Student: The target is aminopeptidase N from Saccharospirillaceae.

Target sequence: MKRDKQRVEGEQWSEEKLREYLDFNTYDGTDRDFHCLYRAYTRMNETTFAQFVELFKREGRNLNATNKEGQTLADLIRQHRQSQDYLNSLV

Starting minibinder: SLEELERERRKLARNIRRVERYLRTKGRKDLLAKEELRFLRAQYKHVSKLIKELGESSEEEIEKFVKDIEEGLKNNPLLKEISPEQ

This is the structural model for those sequences.
């Protein structure tokens, strides 16, 4: 059982749906690259997330963006047992 | 509309309280929950601004923001794990 991450199975996302995740507002000045990665992590399974990160890189976005505490997405998810494939995508 | 914005603000307030309780009890070191709380508070502050400045934002902008709140509250598994009622 995944304790901190719910798995989404069997759904394929179109490129159009993936691109929607490039444009979230943060409302408080948090780095948009960080927030978009955060939103993707919470909604996507590992396969979809890897596709999103490839798109994210092609668009010149920053995988190492930090939140207001100076933490990357990798920093936030490292404590989760089933985050390894997600962490591999963030390299 | 004002009624929609006030309804969303109430939903945000409920979820903020639930995440705060979780962080004080079972989730004291849960970094993802801390990040979610920060975002919920940012949305709450923004909706409060829209309510005070009603008429200065287009209805389309308001509808987009309301949809963003609803998608976050409905589709974020972290909120479901923290707040099992919903």
């Amino acid at each position: 059982m995944k304790r901190d991450k719910q798995r989404v199975e069997g759904e394929q996302w179109s490129e159009e749906k993936l691109r929607e995740y490039l444009d979230f507002n943060t409302y408080d000045g948090t780095d948009r690259d960080f927030h978009c990665l955060y939103r993707a992590y919470t909604r996507m399974n590992e396969t979809t997330f890897a596709q999103f990160v490839e798109l994210f890189k092609r668009e010149g976005r920053n995988l190492n963006a930090t939140n207001k505490e100076g933490q990357t997405l990798a920093d936030l998810i490292r404590q989760h047992r089933q985050s390894q494939d997600y962490l591999n995508s963030l390299v | 509309s004002l009624e929609e914005l006030e309804r969303e603000r109430r939903k945000l307030a409920r979820n903020i309280r639930r995440v705060e309780r979780y962080l004080r009890t079972k989730g004291r070191k849960d970094l993802l929950a801390k990040e979610e709380l920060r975002f919920l508070r940012a949305q709450y502050k923004h909706v409060s601004k829209l309510i005070k400045e009603l008429g200065e934002s287009s209805e389309e902008e308001i509808e987009k923001f309301v949809k963003d709140i609803e998608e976050g509250l409905k589709n974020n598994p972290l909120l479901k794990e923290i707040s099992p009622e919903q």

All structures and binding outcomes here are computed predictions, not measurements.

What happens in the first step, with Q43V, D68V and N75Q in the binder?

Tutor: Together they give a predicted loss. On binder helix 2, V43 gives up Q43's packing against target Y27. On helix 3, Q75 gains packing against target R43, but V68 cannot make D68's hydrogen bond to target Y27 or its salt bridge to R39. Removing the charge may matter, though the three effects cannot be separated. The starting design stays the incumbent, our best so far.

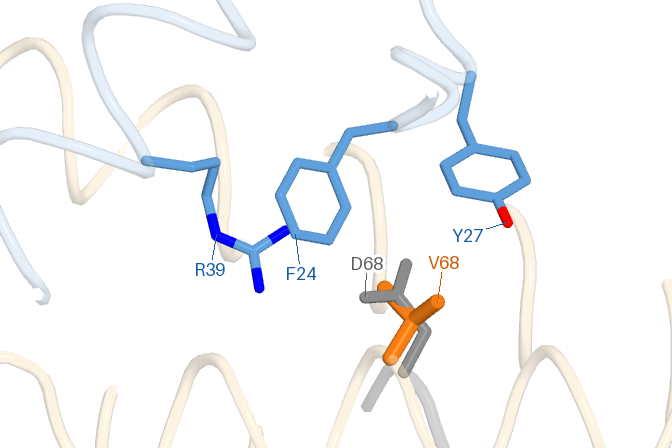
D68V beside target F24, Y27 and R39, with the old side chain gray, the new one orange and target residues blue. Throughout, dashed lines are the polar contacts of just the one model drawn; the text goes by what most predictions agree on, which may be fewer bonds.

Student: What about Q43E alone?

Tutor: It is predicted to be neutral and is not kept. Packing on target Y27 gives way to a marginal contact with R39. Binder D68 loses its bonds to both, while binder E36 picks up a salt bridge to R39, so one acid may be compensating for another.

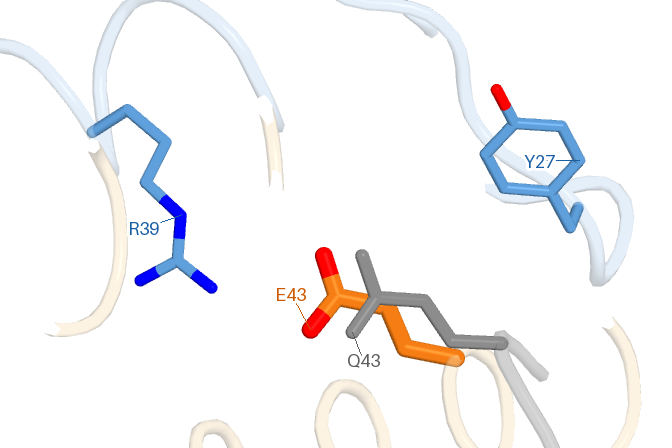
Q43E with target Y27 and R39.

Student: And A42W, next door on helix 2?

Tutor: Also neutral in the prediction, so the incumbent stands. Alanine rests against target D28, whereas tryptophan reaches Y27, H35 and R39 as the binder shifts. Binder F39, Q43 and F65 all come off Y27, suggesting that the big ring mostly trades one set of contacts for another.

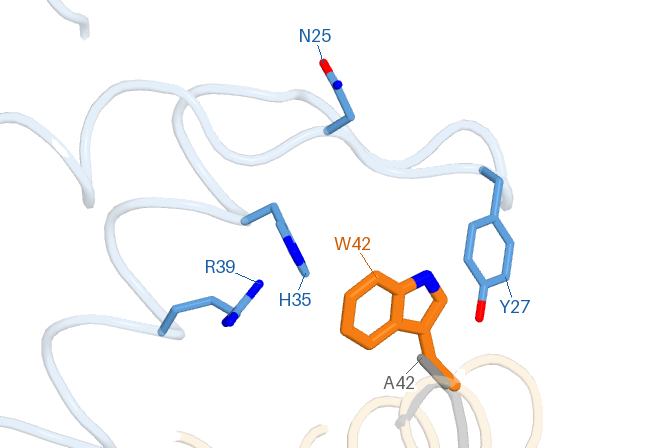
A42W near target N25, Y27, H35 and R39, with the old binder overlaid on the new pose.

Student: How do K29Y, R38L and D68Q fare?

Tutor: They are predicted to be deleterious. Loop position 29 only grazes target Q79 either way. On helix 2, R38L removes a salt bridge to target E69, while Q68 lies against target F24 instead of bonding to Y27 and R39. Losing charge pairs is a plausible cause, but no substitution is isolated.

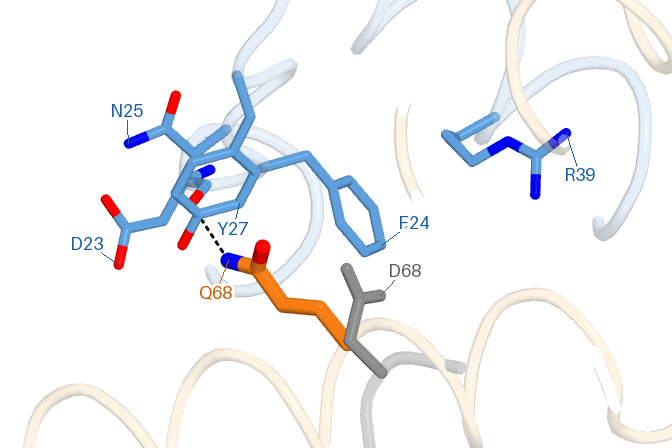
D68Q with target D23, F24, N25, Y27 and R39.

Student: What does E71L do on helix 3?

Tutor: It brings a large predicted gain and becomes the incumbent. Glutamate hardly reaches target R43, but leucine packs against both W13 and R43. A nonpolar side chain probably suits the tryptophan ring and the hydrocarbon stretch of arginine. Elsewhere, binder D30 gains a hydrogen bond to target H80, and binder F39 adds packing on target Y38 and R43.

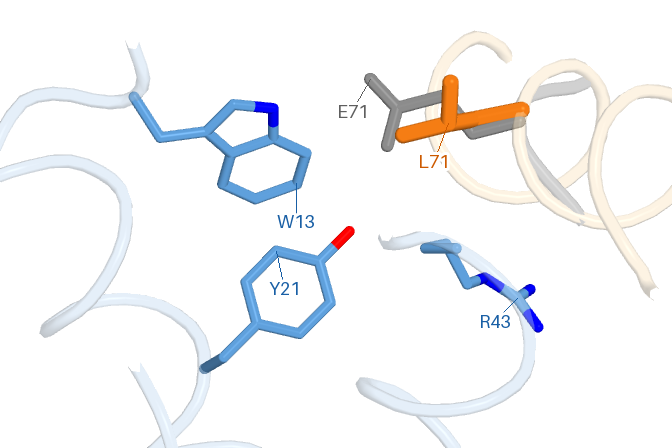
E71L near target W13, Y21 and R43, with the old binder overlaid on the new pose.

Student: With L71 carried forward, what about D30S, E36D and E81K?

Tutor: This step is a predicted loss. In the loop, S30 drops the hydrogen bond to target H80. On helix 4, K81 also leaves H80, bonding instead to target Y86 and the backbone of Y41 and M44. On helix 2, D36 still bonds to target Y38 and adds a salt bridge to R39. The binder moves, and the new bonds apparently fail to repay what is lost.

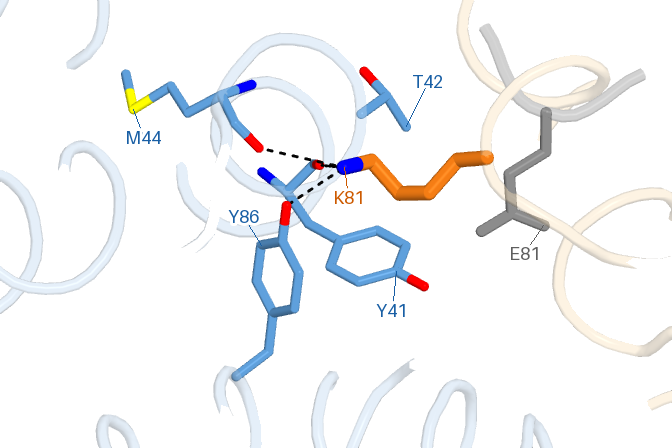
E81K near target Y41, T42, M44 and Y86, with the old binder overlaid on the new pose.

Student: And F65M, N76G and P77V?

Tutor: The combination is predicted to be deleterious. M65, on helix 3, preserves packing on target Y27. In the following loop, G76 loses N76's backbone hydrogen bond with target T42, and V77, opening helix 4, loses proline's packing on target Y41 and Y86. Adding glycine and removing proline may loosen this junction, and the pose does change.

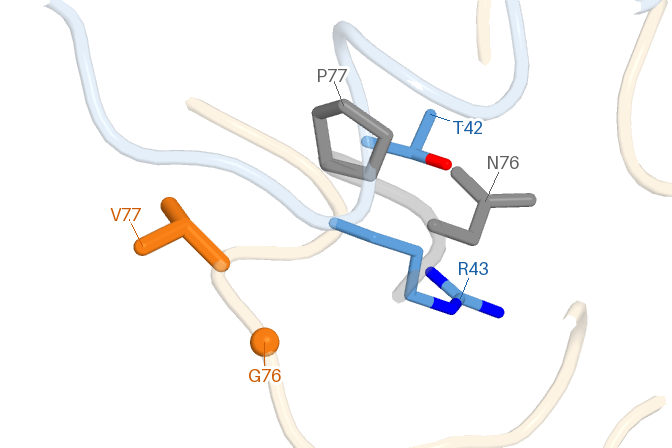
P77V and N76G near target T42 and R43, with the old binder overlaid on the new pose.

Student: What follows from L71Q?

Tutor: A predicted loss. Glutamine still lies along target R43 and hydrogen-bonds to its backbone, but binder N75 loses its own bond there, and the contact with target W13 disappears. This supports the idea that nonpolar packing on W13 is what makes leucine useful.

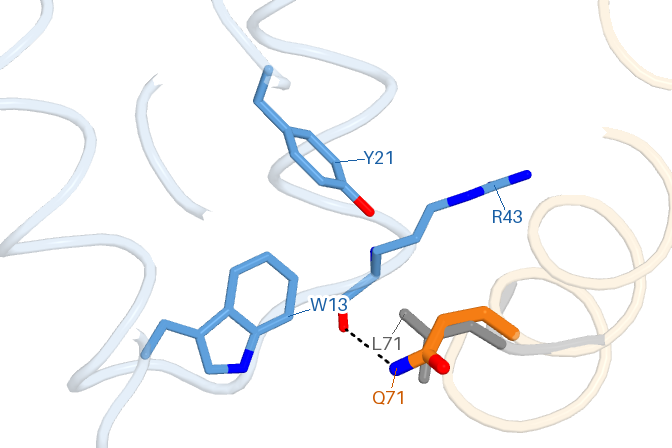
L71Q with target W13, Y21 and R43.

Student: How about E36K, I69S and E81A?

Tutor: They are predicted to be deleterious. K36 loses the hydrogen bonding to target Y38, and A81 lets go of target H80. Position 69, on helix 3, is peripheral before and after. Lysine may be unwelcome near the target's arginines, but simultaneous substitutions and a shifted pose leave the cause open.

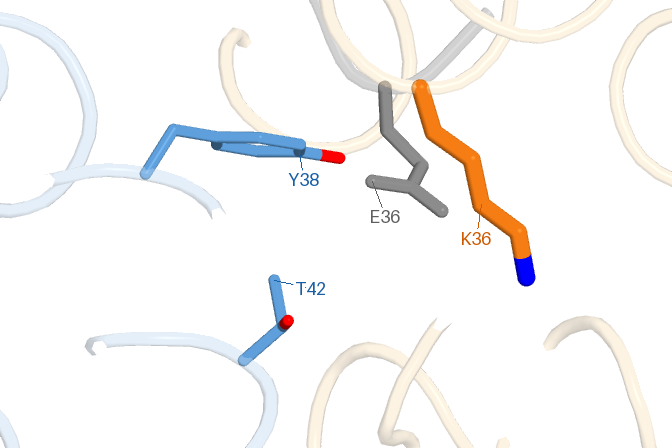
E36K with target Y38 and T42.

Student: What comes of D68Y, P77N and L78Q?

Tutor: A large predicted loss. In the incumbent, D68 forms salt bridges with target R39 and R43. Tyrosine turns to target E20, D23 and F24 as the binder repositions. On helix 4, N77 loses the packing on target Y41 and Y86, and Q78 makes only glancing contacts. Any of the three could contribute.

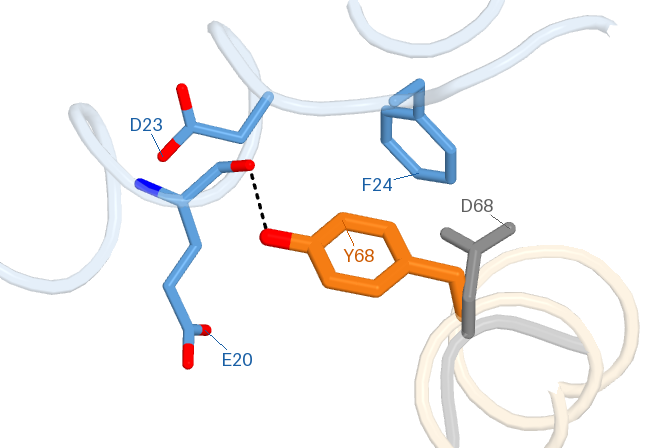
D68Y near target E20, D23 and F24, with the old binder overlaid on the new pose.

Student: And D68V by itself?

Tutor: That is predicted to be strongly deleterious. Both salt bridges vanish, and valine finds no lasting partner. With the substitution isolated, we can infer that the target's R39 and R43 favor a negative charge here.

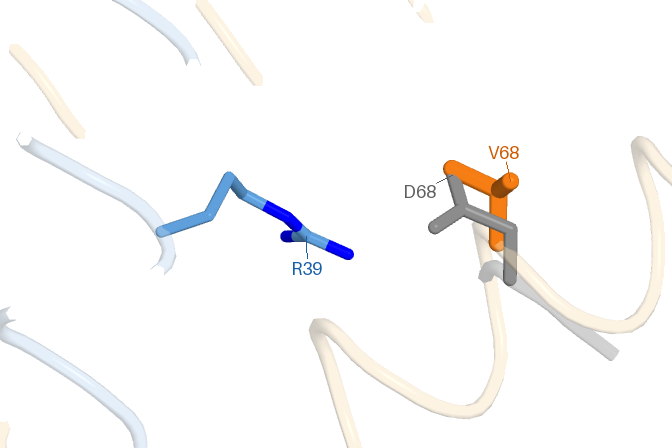
D68V near target R39, with the old binder overlaid on the new pose.

Student: What does L78Y do?

Tutor: It produces a large predicted loss. Leucine only brushes target H80 and tyrosine only brushes T42, so the local contacts do not explain it. The binder shifts and its F39 leaves target Y27 and R43, which hints at an indirect effect.

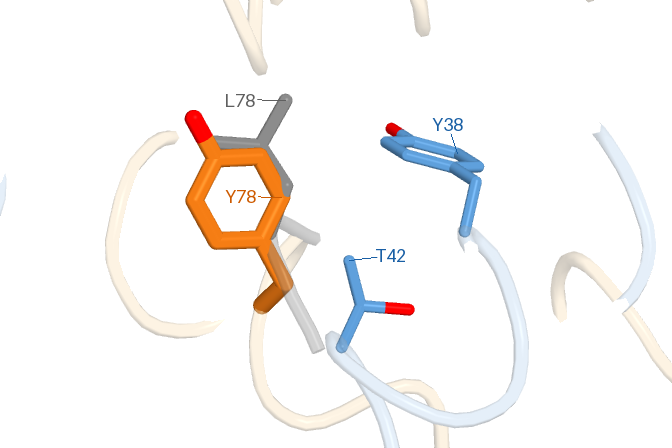
L78Y near target Y38 and T42, with the old binder overlaid on the new pose.

Student: How does E36Y fare?

Tutor: Here too the predicted loss is large. Tyrosine keeps the backbone hydrogen bond to target Y38 and replaces the side-chain bond with packing, while binder L32 loses contact with that same ring. A bulky aromatic may disturb the fit around Y38.

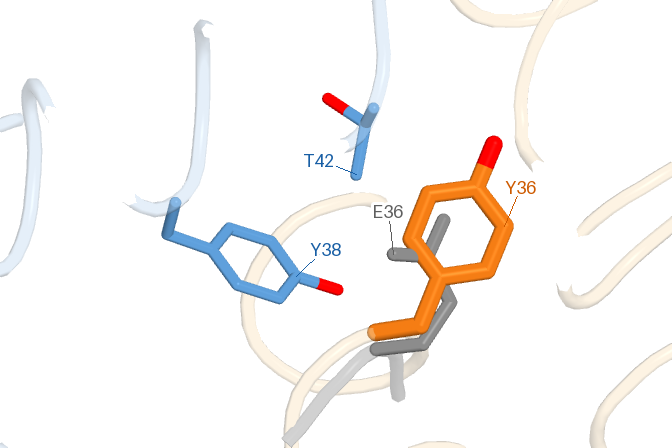
E36Y with target Y38 and T42.

Student: And D68Y on its own?

Tutor: It is predicted to be strongly deleterious. Tyrosine packs against target F24, N25 and Y27 and hydrogen-bonds to H35 and the N25 backbone, in an altered pose. These additions apparently cannot replace the salt bridges to R39 and R43: a residue can touch more of the target and still serve it less well.

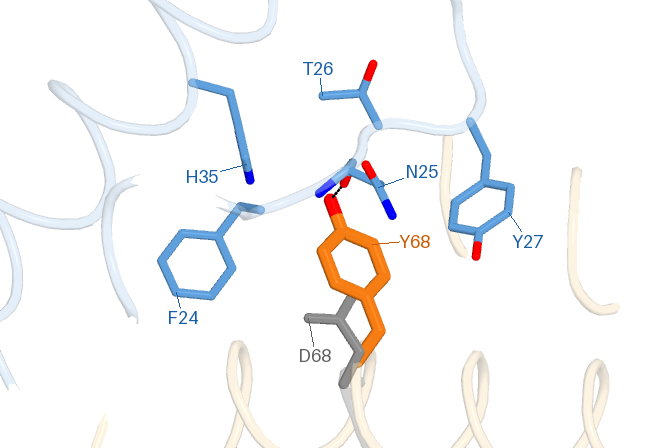
D68Y near target F24, N25, T26, Y27 and H35, with the old binder overlaid on the new pose.

Student: What about E36V, F39N and K67E?

Tutor: They are predicted to be beneficial, and all three join L71 in the incumbent. V36 packs against target Y38 instead of hydrogen-bonding to it. Also on helix 2, N39 keeps only Y38 from phenylalanine's contacts with target Y27, H35, Y38, R39 and R43. Position 67, on helix 3, has no stable target contact either way. Smaller side chains may sit better around Y38, but the contacts do not explain the gain, and no single substitution can take credit.

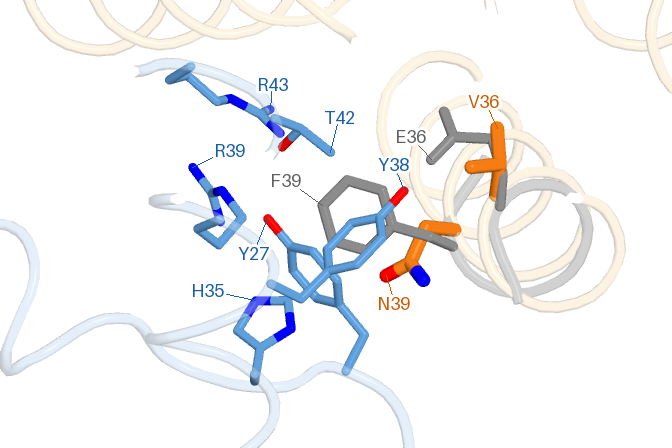
F39N and E36V with target Y27, H35, Y38, R39, T42 and R43.

Student: How does D68Y behave in this background?

Tutor: It again gives a large predicted loss. This time tyrosine stays against target R39 and R43, with a backbone hydrogen bond to R43, but it cannot form salt bridges. Touching the arginines seems insufficient without the opposite charge.

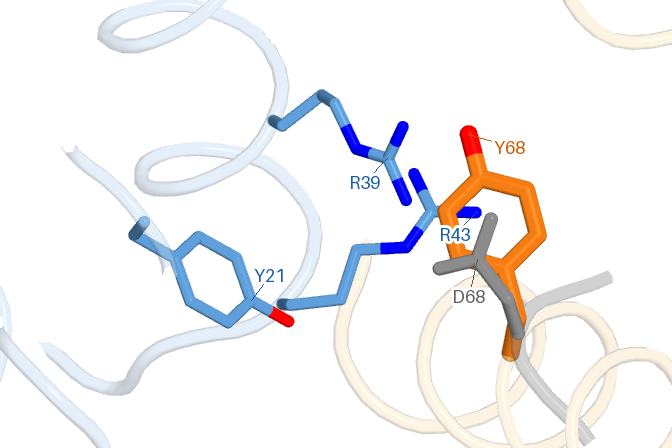
D68Y with target Y21, R39 and R43.

Student: And K29N, in the loop before helix 2?

Tutor: The prediction is essentially unchanged, so K29 stays. Its faint contact with target Q79 goes, as does the salt bridge from binder R38 to target D28, suggesting that neither is decisive.

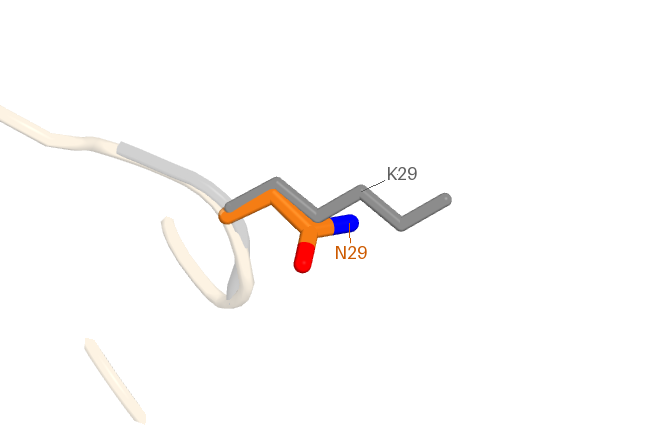
K29N, with no target residue close enough to be drawn.

Student: Which design comes out best overall?

Tutor: The one carrying E36V, F39N, K67E and E71L, a large predicted gain over the start with a confidently modelled interface.

Final sequence: SLEELERERRKLARNIRRVERYLRTKGRKDLLAKEVLRNLRAQYKHVSKLIKELGESSEEEIEKFVEDIELGLKNNPLLKEISPEQ

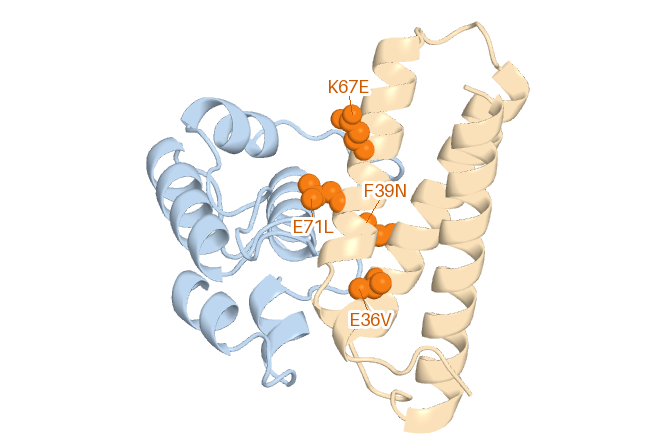
The whole final complex, with the target pale blue, the binder pale orange and side chains that differ from the start as orange spheres.

Student: So what does this target want from a binder?

Tutor: The predictions most clearly favor two features on helix 3: aspartate at 68, pairing with target R39 and R43, and nonpolar leucine at 71, against target W13 and R43.

On helix 2, they favor compact V36 and N39 against target Y38, though only as a set with E67. Binder L31 and L32 cover target L76, with L32 also reaching Y41, I77 and H80, and binder E35 hydrogen-bonds to target N67. Those three positions are never varied, so their support is structural.

Combined substitutions give weaker support for keeping binder N76 against target T42, binder P77 against target Y41 and Y86, and the binder's acidic D30 and E81 bonded to target H80.

The predictions disfavor removing the charge at binder position 68, putting glutamate or glutamine at 71, and placing tyrosine at 36, 68 or 78, even where its ring finds new contacts.